The target is the anti-ECF sigma factor ChrR from Reinekea.

Target sequence: MFKRIAVHDLLDLEKTLKQRRWQELRPRVHVSYFYRENDDGMSAALLHYEADARVAAHEHIGYENIFILHGSQQDANGIYKKGSLLIHSKDTIHDVYSKDGCLALAIWQNPVQFI

Starting nanobody, numbered sequentially along the chain: QVQLVETGGGLVQTGGSLRLSCKASGRTSSIFANGWFRQAPGKERDFVAKISWVTGTTTYADSVKGRFTISRDNASNMVYLLMNNLKPEDTAVYYCAASNDPFRPYRKPEDYDYWGQGTQVTVSS

The predicted pose of the binder on its target:
């Protein structure tokens, strides 16, 4: 699939946002993949949440690891600011809200399933 | 820190076309989105169109969808509004705007940090 990826300066908001290619994942939510094994395999990406973005309930088929790079997001369990690491085990369901916008690093064992 | 100057306004007949230009100068590397607004006499400043420099997403007010196109040229720091099939109700002062915040929806005037002086567009019957 790929040999080696090194990504520098992820904490540099301007550089990261302007140099990557983004595609829509959901309304007001965009994704930029570092790698994607296939349609149902492991992937790593950046997520850009516009302010007031909401992601409807979705199910984690595998582990989801989310590291907040900028801004914040929240769910029923709390508010997660820059520097937070969220780990969601498989078979969990949540929705997400980002009041002021958010940039996050996501590592998915499998793609999530939107309900 | 950022100055915006609109050009390309003028008088045009119904059904005609105009292209507005917006030149950005100063610390343009901090701009994450551009928008166009318009204000008719006695009315509030209304959203027309926006373009995000991050996602490339464009959004249009319902009243201009299919007729107007926003675009940008990174090399020249120019933003454009191509206006086709113009109608008398499009008559307004058109304002270029820019935001230095990469997370806003860019739909309201409060989402923007810098504004041009405006250019008049008049659409005659």
């Amino acid at each position: 699939m790929f040999k080696r990826i090194a990504v520098h300066d992820l904490l540099d908001l301007e550089k990261t946002l302007k140099q990557r290619r983004w595609q829509e994942l959901r309304p007001r939510v965009h994704v930029s993949y570092f790698y994607r094994e296939n349609d149902d395999g492991m992937s790593a990406a950046l997520l850009h949440y516009e302010a007031d973005a909401r992601v409807a309930a979705h199910e984690h088929i595998g582990y989801e690891n989310i590291f907040i790079l900028h801004g914040s997001q929240q769910d029923a369990n709390g508010i997660y600011k820059k520097g937070s690491l969220l780990i969601h085990s498989k078979d969990t369901i949540h929705d997400v809200y980002s009041k002021d916008g958010c940039l996050a690093l996501a590592i998915w064992q499998n793609p999530v399933q939107f309900i | 820190q950022v100055q915006l100057v609109e050009t390309g306004g003028g008088l045009v007949q119904t059904g005609g076309s105009l292209r507005l230009s917006c030149k950005a100068s100063g610390r343009t590397s901090s701009i994450f989105a551009n928008g166009w607004f318009r204000q008719a006499p006695g009315k509030e400043r209304d959203f027309v169109a926006k373009i995000s420099w991050v996602t490339g997403t464009t959004t249009y007010a319902d009243s201009v969808k299919g007729r107007f196109t926003i675009s940008r040229d990174n090399a020249s720091n120019m933003v454009y509004l191509l206006m086709n099939n113009l109608k008398p109700e499009d008559t307004a002062v058109y304002y270029c705007a820019a935001s230095n915040d990469p997370f806003r929806p860019y739909r309201k005037p409060e989402d923007y940090d810098y504004w041009g002086q405006g250019t008049q567009v008049t659409v005659s019957s």

All structures and binding outcomes here came from prediction, and none was measured.

Step 1, F103Y in the binder's CDR3, left predicted affinity about the same. Phe103 had rested against the target's Leu13, His48, Gly101, Cys102 and Leu103. Tyrosine kept a backbone hydrogen bond to target Ala51, hydrogen-bonded to His70 and reached Asp100, but left both leucines. The binder's Pro102 and Pro105 also lost some packing. Polar gains may have offset hydrophobic losses, and Phe103 stayed.

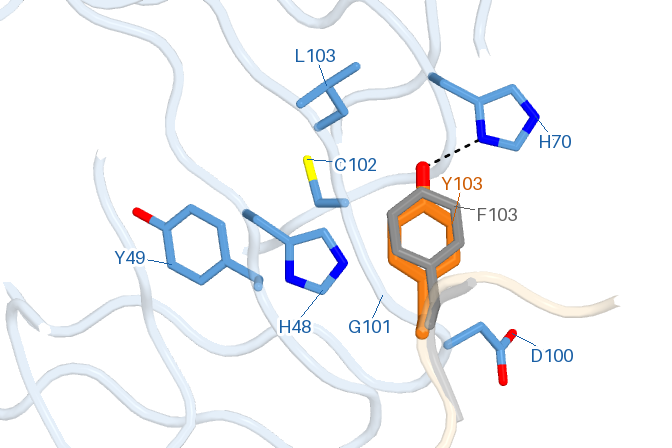
F103Y, with the old side chain gray, the new one orange, and target residues including His48, His70 and Asp100 blue. These views use one predicted model apiece and draw its polar contacts as dashes; the text goes by what most predictions agree on, which may be fewer bonds.

Step 2, R104K, made no appreciable difference to predicted binding. Arginine and lysine both only grazed target Glu50, so this CDR3 swap preserved the charge and had little to disturb. It was not kept.

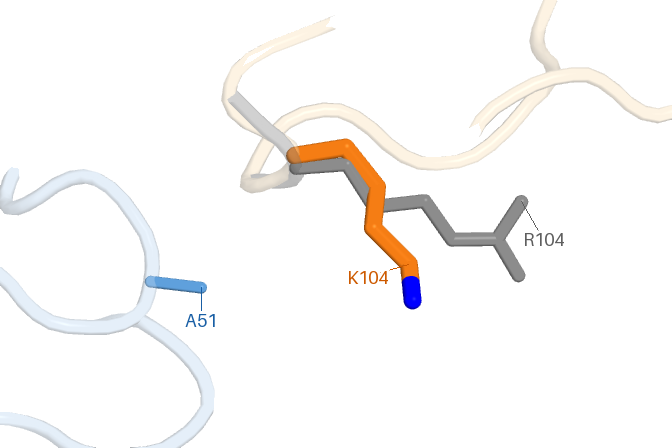
R104K beside target Ala51.

Step 3, I31D/R104I, ranked far worse and was discarded. In CDR1, Ile31 had hydrogen-bonded through its backbone to target Lys18, while Arg104 lay at the interface's edge. The variant could not be placed reliably on the target, so its contacts offered no explanation, and neither mutation could be singled out.

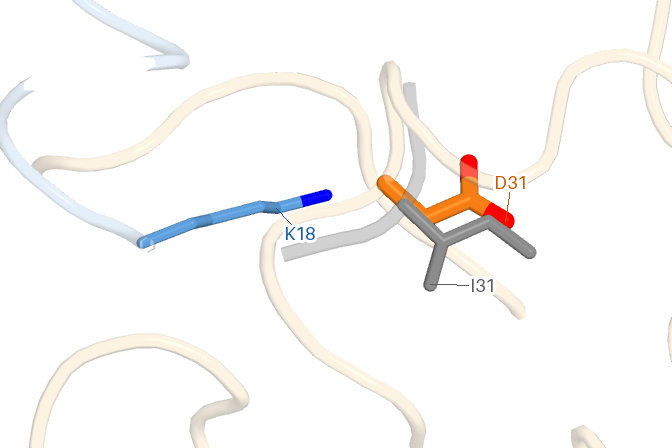
I31D beside target Lys18.

Step 4, T55Q/F103W, was predicted to weaken binding. In CDR2, Thr55 had leaned on target His30, whereas glutamine merely brushed Trp22. Tryptophan retained Phe103's target partners and added His70 and Asp100. Elsewhere, binder Trp53 met target Lys18, and binder Pro105 left target Glu50. A larger ring with wider contacts thus did not guarantee a better design, though either mutation could have caused the decline. Both were dropped.

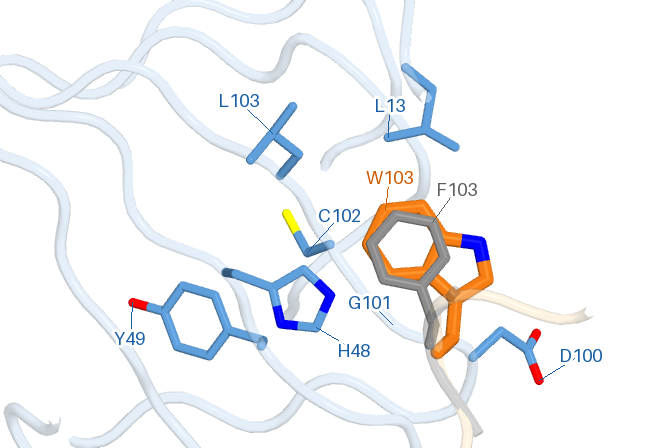
F103W among target residues including Leu13, His48 and Asp100.

Step 5, T28Q, ranked level with the best design so far and was not adopted. Both side chains at this CDR1 position only skimmed target Lys18, suggesting that it contributed little.

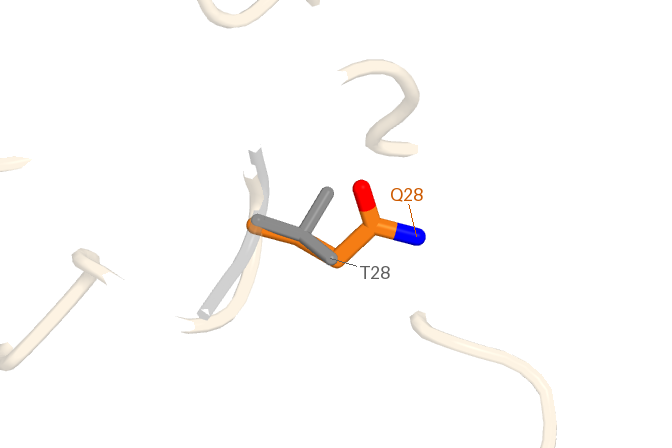
T28Q, with no target residue near enough to be drawn.

With P105G in step 6, predicted affinity held steady. Removing the proline ring cost most of this CDR3 position's contact with target Glu50, and binder Pro102 left target Leu13. In exchange, binder Phe103 reached target His70, and binder Arg107 formed a salt bridge with Glu50, although close to the target's similarly charged Arg28. These changes plausibly cancelled, and Pro105 remained.

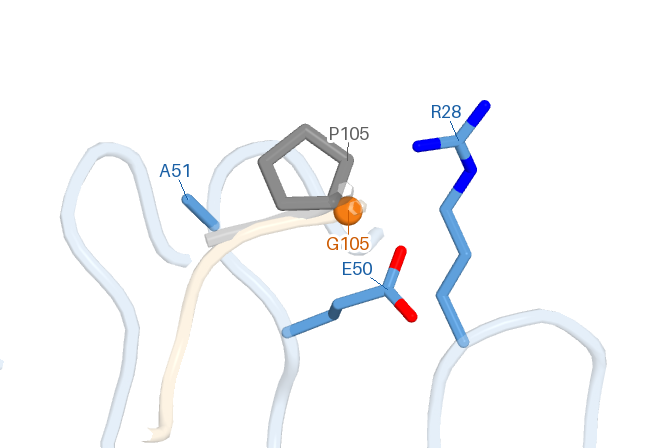
P105G near target Arg28, Glu50 and Ala51.

In step 7, W53L/P102G, predicted affinity increased. Neither tryptophan nor leucine at CDR2 position 53 touched the target consistently. In CDR3, glycine gave up proline's packing against target Leu13 and Leu17 but kept the backbone hydrogen bond to His48. Binder Phe103 now reached target Leu17 and His70, while binder Pro105 shifted from target Glu50 to Ala51. A small, flexible glycine may have let the neighbouring aromatic ring settle more fully, though neither mutation was tested alone. This became the best design so far.

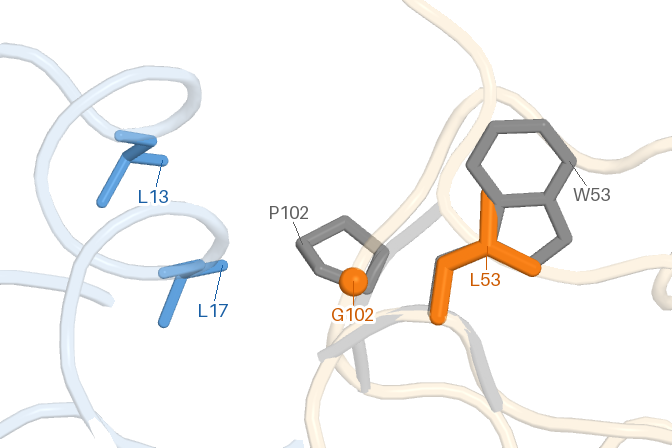
W53L/P102G with target Leu13 and Leu17.

Step 8, R27K, left predicted binding essentially unchanged. Arg27 in CDR1 had formed a salt bridge with target Glu14, whereas lysine, despite its matching charge, found no lasting partner. The bridge therefore seemed dispensable, as exposed salt bridges often are. Arg27 was retained.

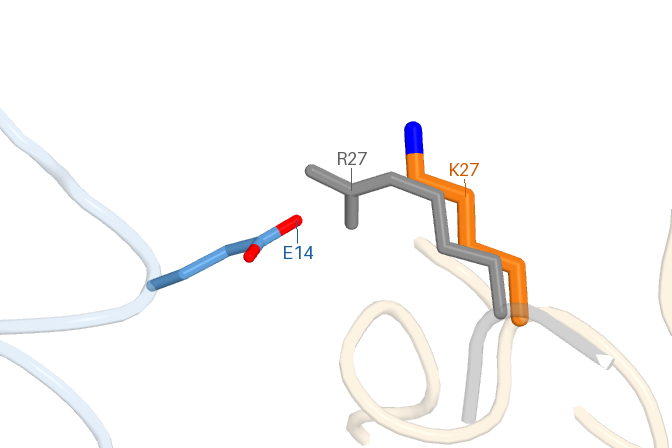
R27K near target Glu14.

Step 9, R27S/V54F, was predicted to diminish binding and was set aside. Serine also lost the bridge to target Glu14. In CDR2, Val54 had sat against target Leu17 and Trp22. Phenylalanine kept both and added His48, while binder Thr55 also met Trp22. Since losing the bridge had been tolerated in step 8, the bulky ring was the likelier cause, although the contacts showed no obvious penalty.

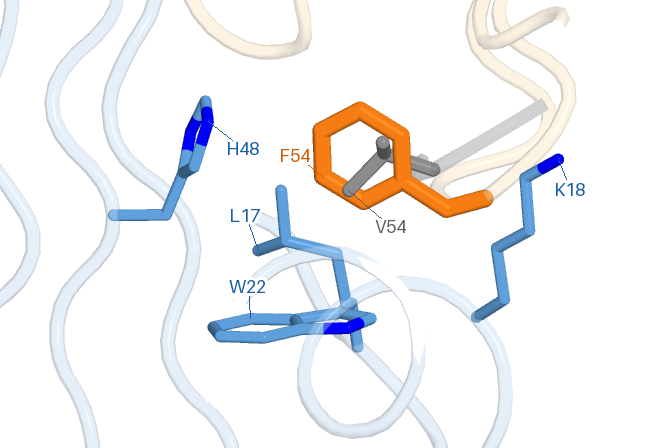
V54F among target Leu17, Lys18, Trp22 and His48.

Predicted affinity decreased sharply in step 10, S30G/F103D, and the pair was rejected. Ser30 in CDR1 had made only glancing contact with target Glu14 and Lys18, but Phe103 had nestled among the target's leucines and histidines. No dependable binding geometry emerged for the variant. Putting a short, charged side chain in that largely hydrophobic site probably did most of the harm, though glycine may also have loosened CDR1.

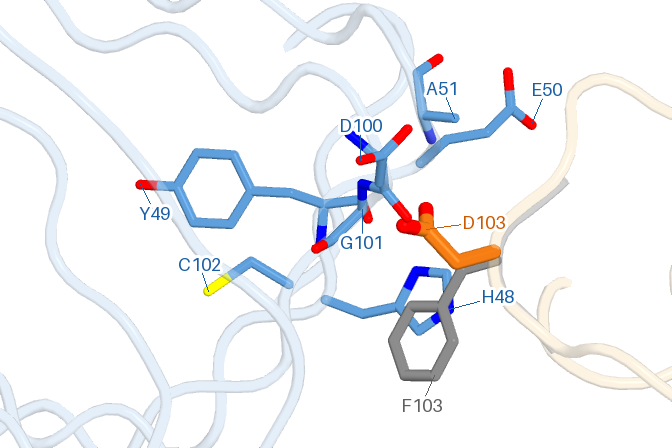
F103D, laid onto the earlier design's pose, with target residues including His48, Ala51 and Cys102.

Step 11, G102L/R104Y, was predicted to weaken binding greatly. Gly102 had supplied a backbone hydrogen bond to target His48, and Arg104 had scarcely reached target Glu50. The variant's position on the target was uncertain. Leucine may have crowded a spot that accommodated proline and glycine, but the loss of arginine could also have mattered. Neither mutation was kept.

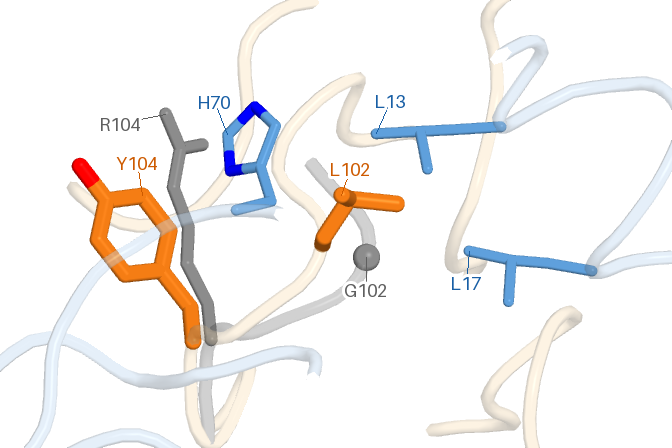
G102L/R104Y with target Leu13, Leu17 and His70.

Step 12, V54I/P105N, ranked about the same as the best design so far. Isoleucine, branched and hydrophobic like valine, preserved the contacts with target Leu17 and Trp22, and binder Thr55 also reached Trp22. Asn105 stayed against target Ala51 and added a hydrogen bond to Asp52, perhaps gaining little over bonding to water. The pair was not carried forward.

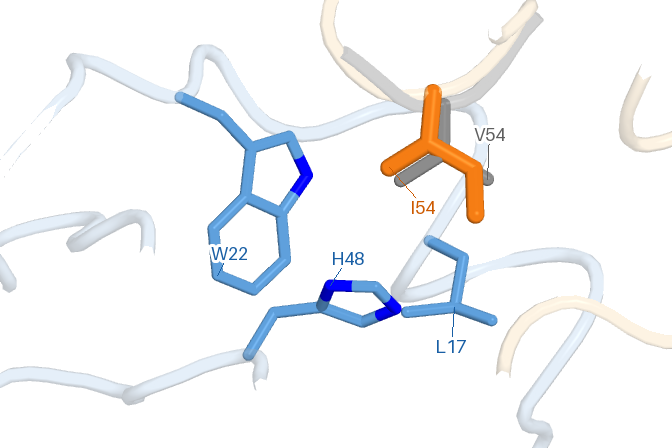
V54I beside target Leu17, Trp22 and His48.

Step 13, D101N/P105H, was predicted to strengthen binding. CDR3 position 101 had no persistent target contact before or after. His105 traded proline's contact with target Ala51 for packing against Arg28 and a hydrogen bond to Glu50. Histidine's flat, polar ring suits both roles, although removing Asp101's charge might also have helped. Both mutations entered the best design so far.

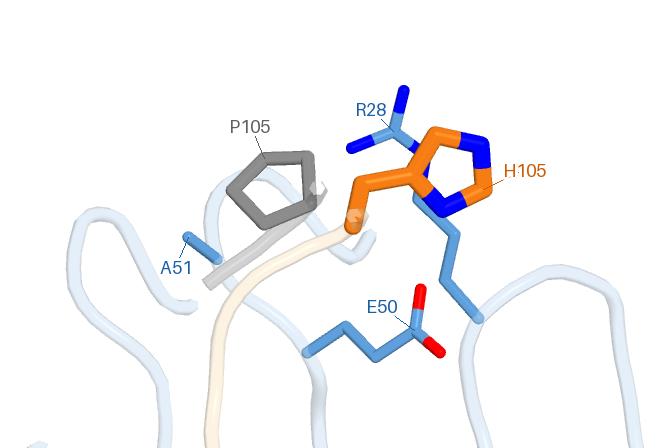
P105H with target Arg28, Glu50 and Ala51.

Step 14, G56K, was predicted to boost binding. Gly56 in CDR2 had made no stable contact, whereas lysine hydrogen-bonded to the backbone of target Lys18. Its long side chain presumably bridged a gap that glycine could not. As the only mutation, it could be credited with the gain, and it was carried forward.

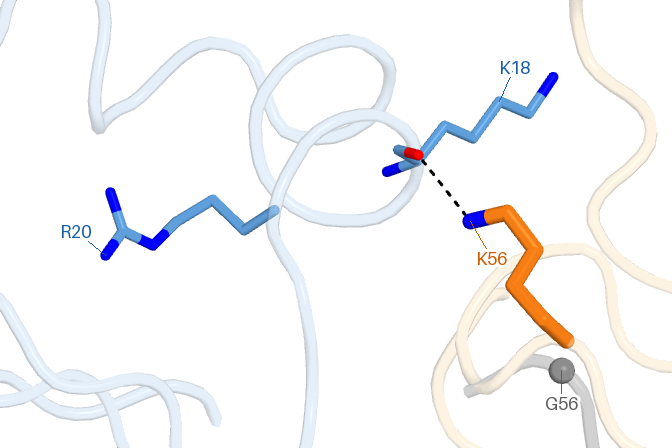
G56K near target Lys18 and Arg20.

Step 15, S29T/F32L, ranked far worse. Threonine preserved Ser29's backbone hydrogen bond to target Lys18. Phe32, also in CDR1, had covered Leu13, Glu14, Leu17 and Lys18 on the target's helix, but leucine reached only Lys18. Binder Ile31 and Lys56 also lost their hydrogen bonds to that residue. The broad ring probably both covered the helix and positioned its neighbours, though its role was not isolated. The pair was dropped.

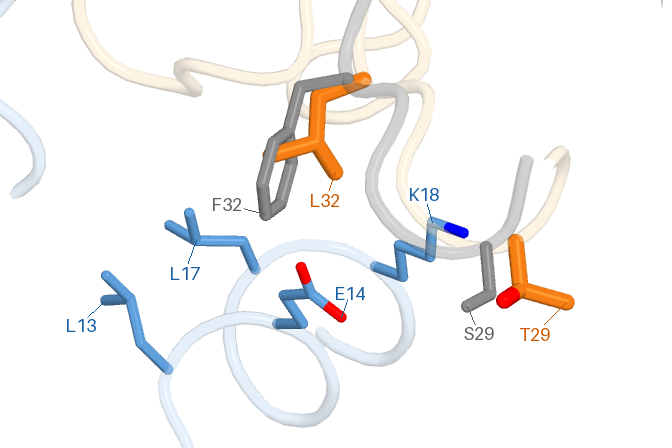
S29T/F32L against target Leu13, Glu14, Leu17 and Lys18.

In step 16, F32V/R104L, predicted affinity decreased steeply. Valine retained only a faint touch on target Lys18 from Phe32's spread across the helix. Leu104, like arginine, hardly met target Glu50 and Ala51. The lost ring again seemed the likelier cause, but Arg104 could not be excluded, and neither mutation was adopted.

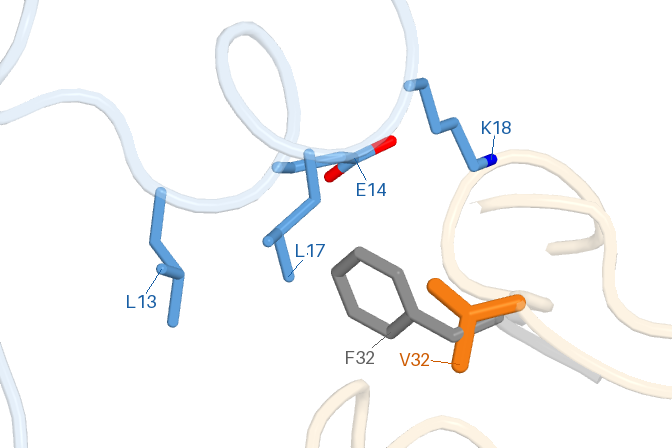
F32V with target Leu13, Glu14, Leu17 and Lys18.

The best design overall carried W53L/G56K/D101N/P102G/P105H. It ranked far better than the start, and its interface was predicted with confidence.

Final sequence: QVQLVETGGGLVQTGGSLRLSCKASGRTSSIFANGWFRQAPGKERDFVAKISLVTKTTTYADSVKGRFTISRDNASNMVYLLMNNLKPEDTAVYYCAASNNGFRHYRKPEDYDYWGQGTQVTVSS

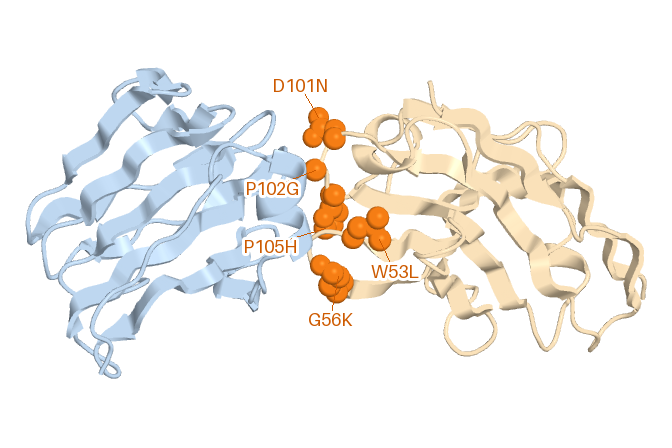
The whole final complex, with the target pale blue, the binder pale orange and the side chains that differ from the start as orange spheres.

Against this target, the predictions favoured two aromatic anchors on the binder: Phe32 across the helix from Leu13 to Lys18, and Phe103 among the target's leucines and histidines, where tyrosine was also tolerated. Backbone hydrogen bonds supported them, from binder positions 29 and 31 to target Lys18, from 102 to His48, and from 103 to Ala51.

Around these anchors, the predictions favoured valine or isoleucine at binder position 54, Thr55 against target His30, and a lysine at 56 to reach the target's backbone. They also favoured a small Gly102 and the polar ring of His105, which arrived together with Leu53 and Asn101, respectively. Changes to avoid, all seen only in pairs, included smaller aliphatic residues at 32, aspartate at 31 or 103, phenylalanine at 54, leucine at 102, and Gln55 with Trp103. Every variant that removed the positive charge at 104 also ranked far worse, so arginine or lysine remained the cautious choice there despite making little contact.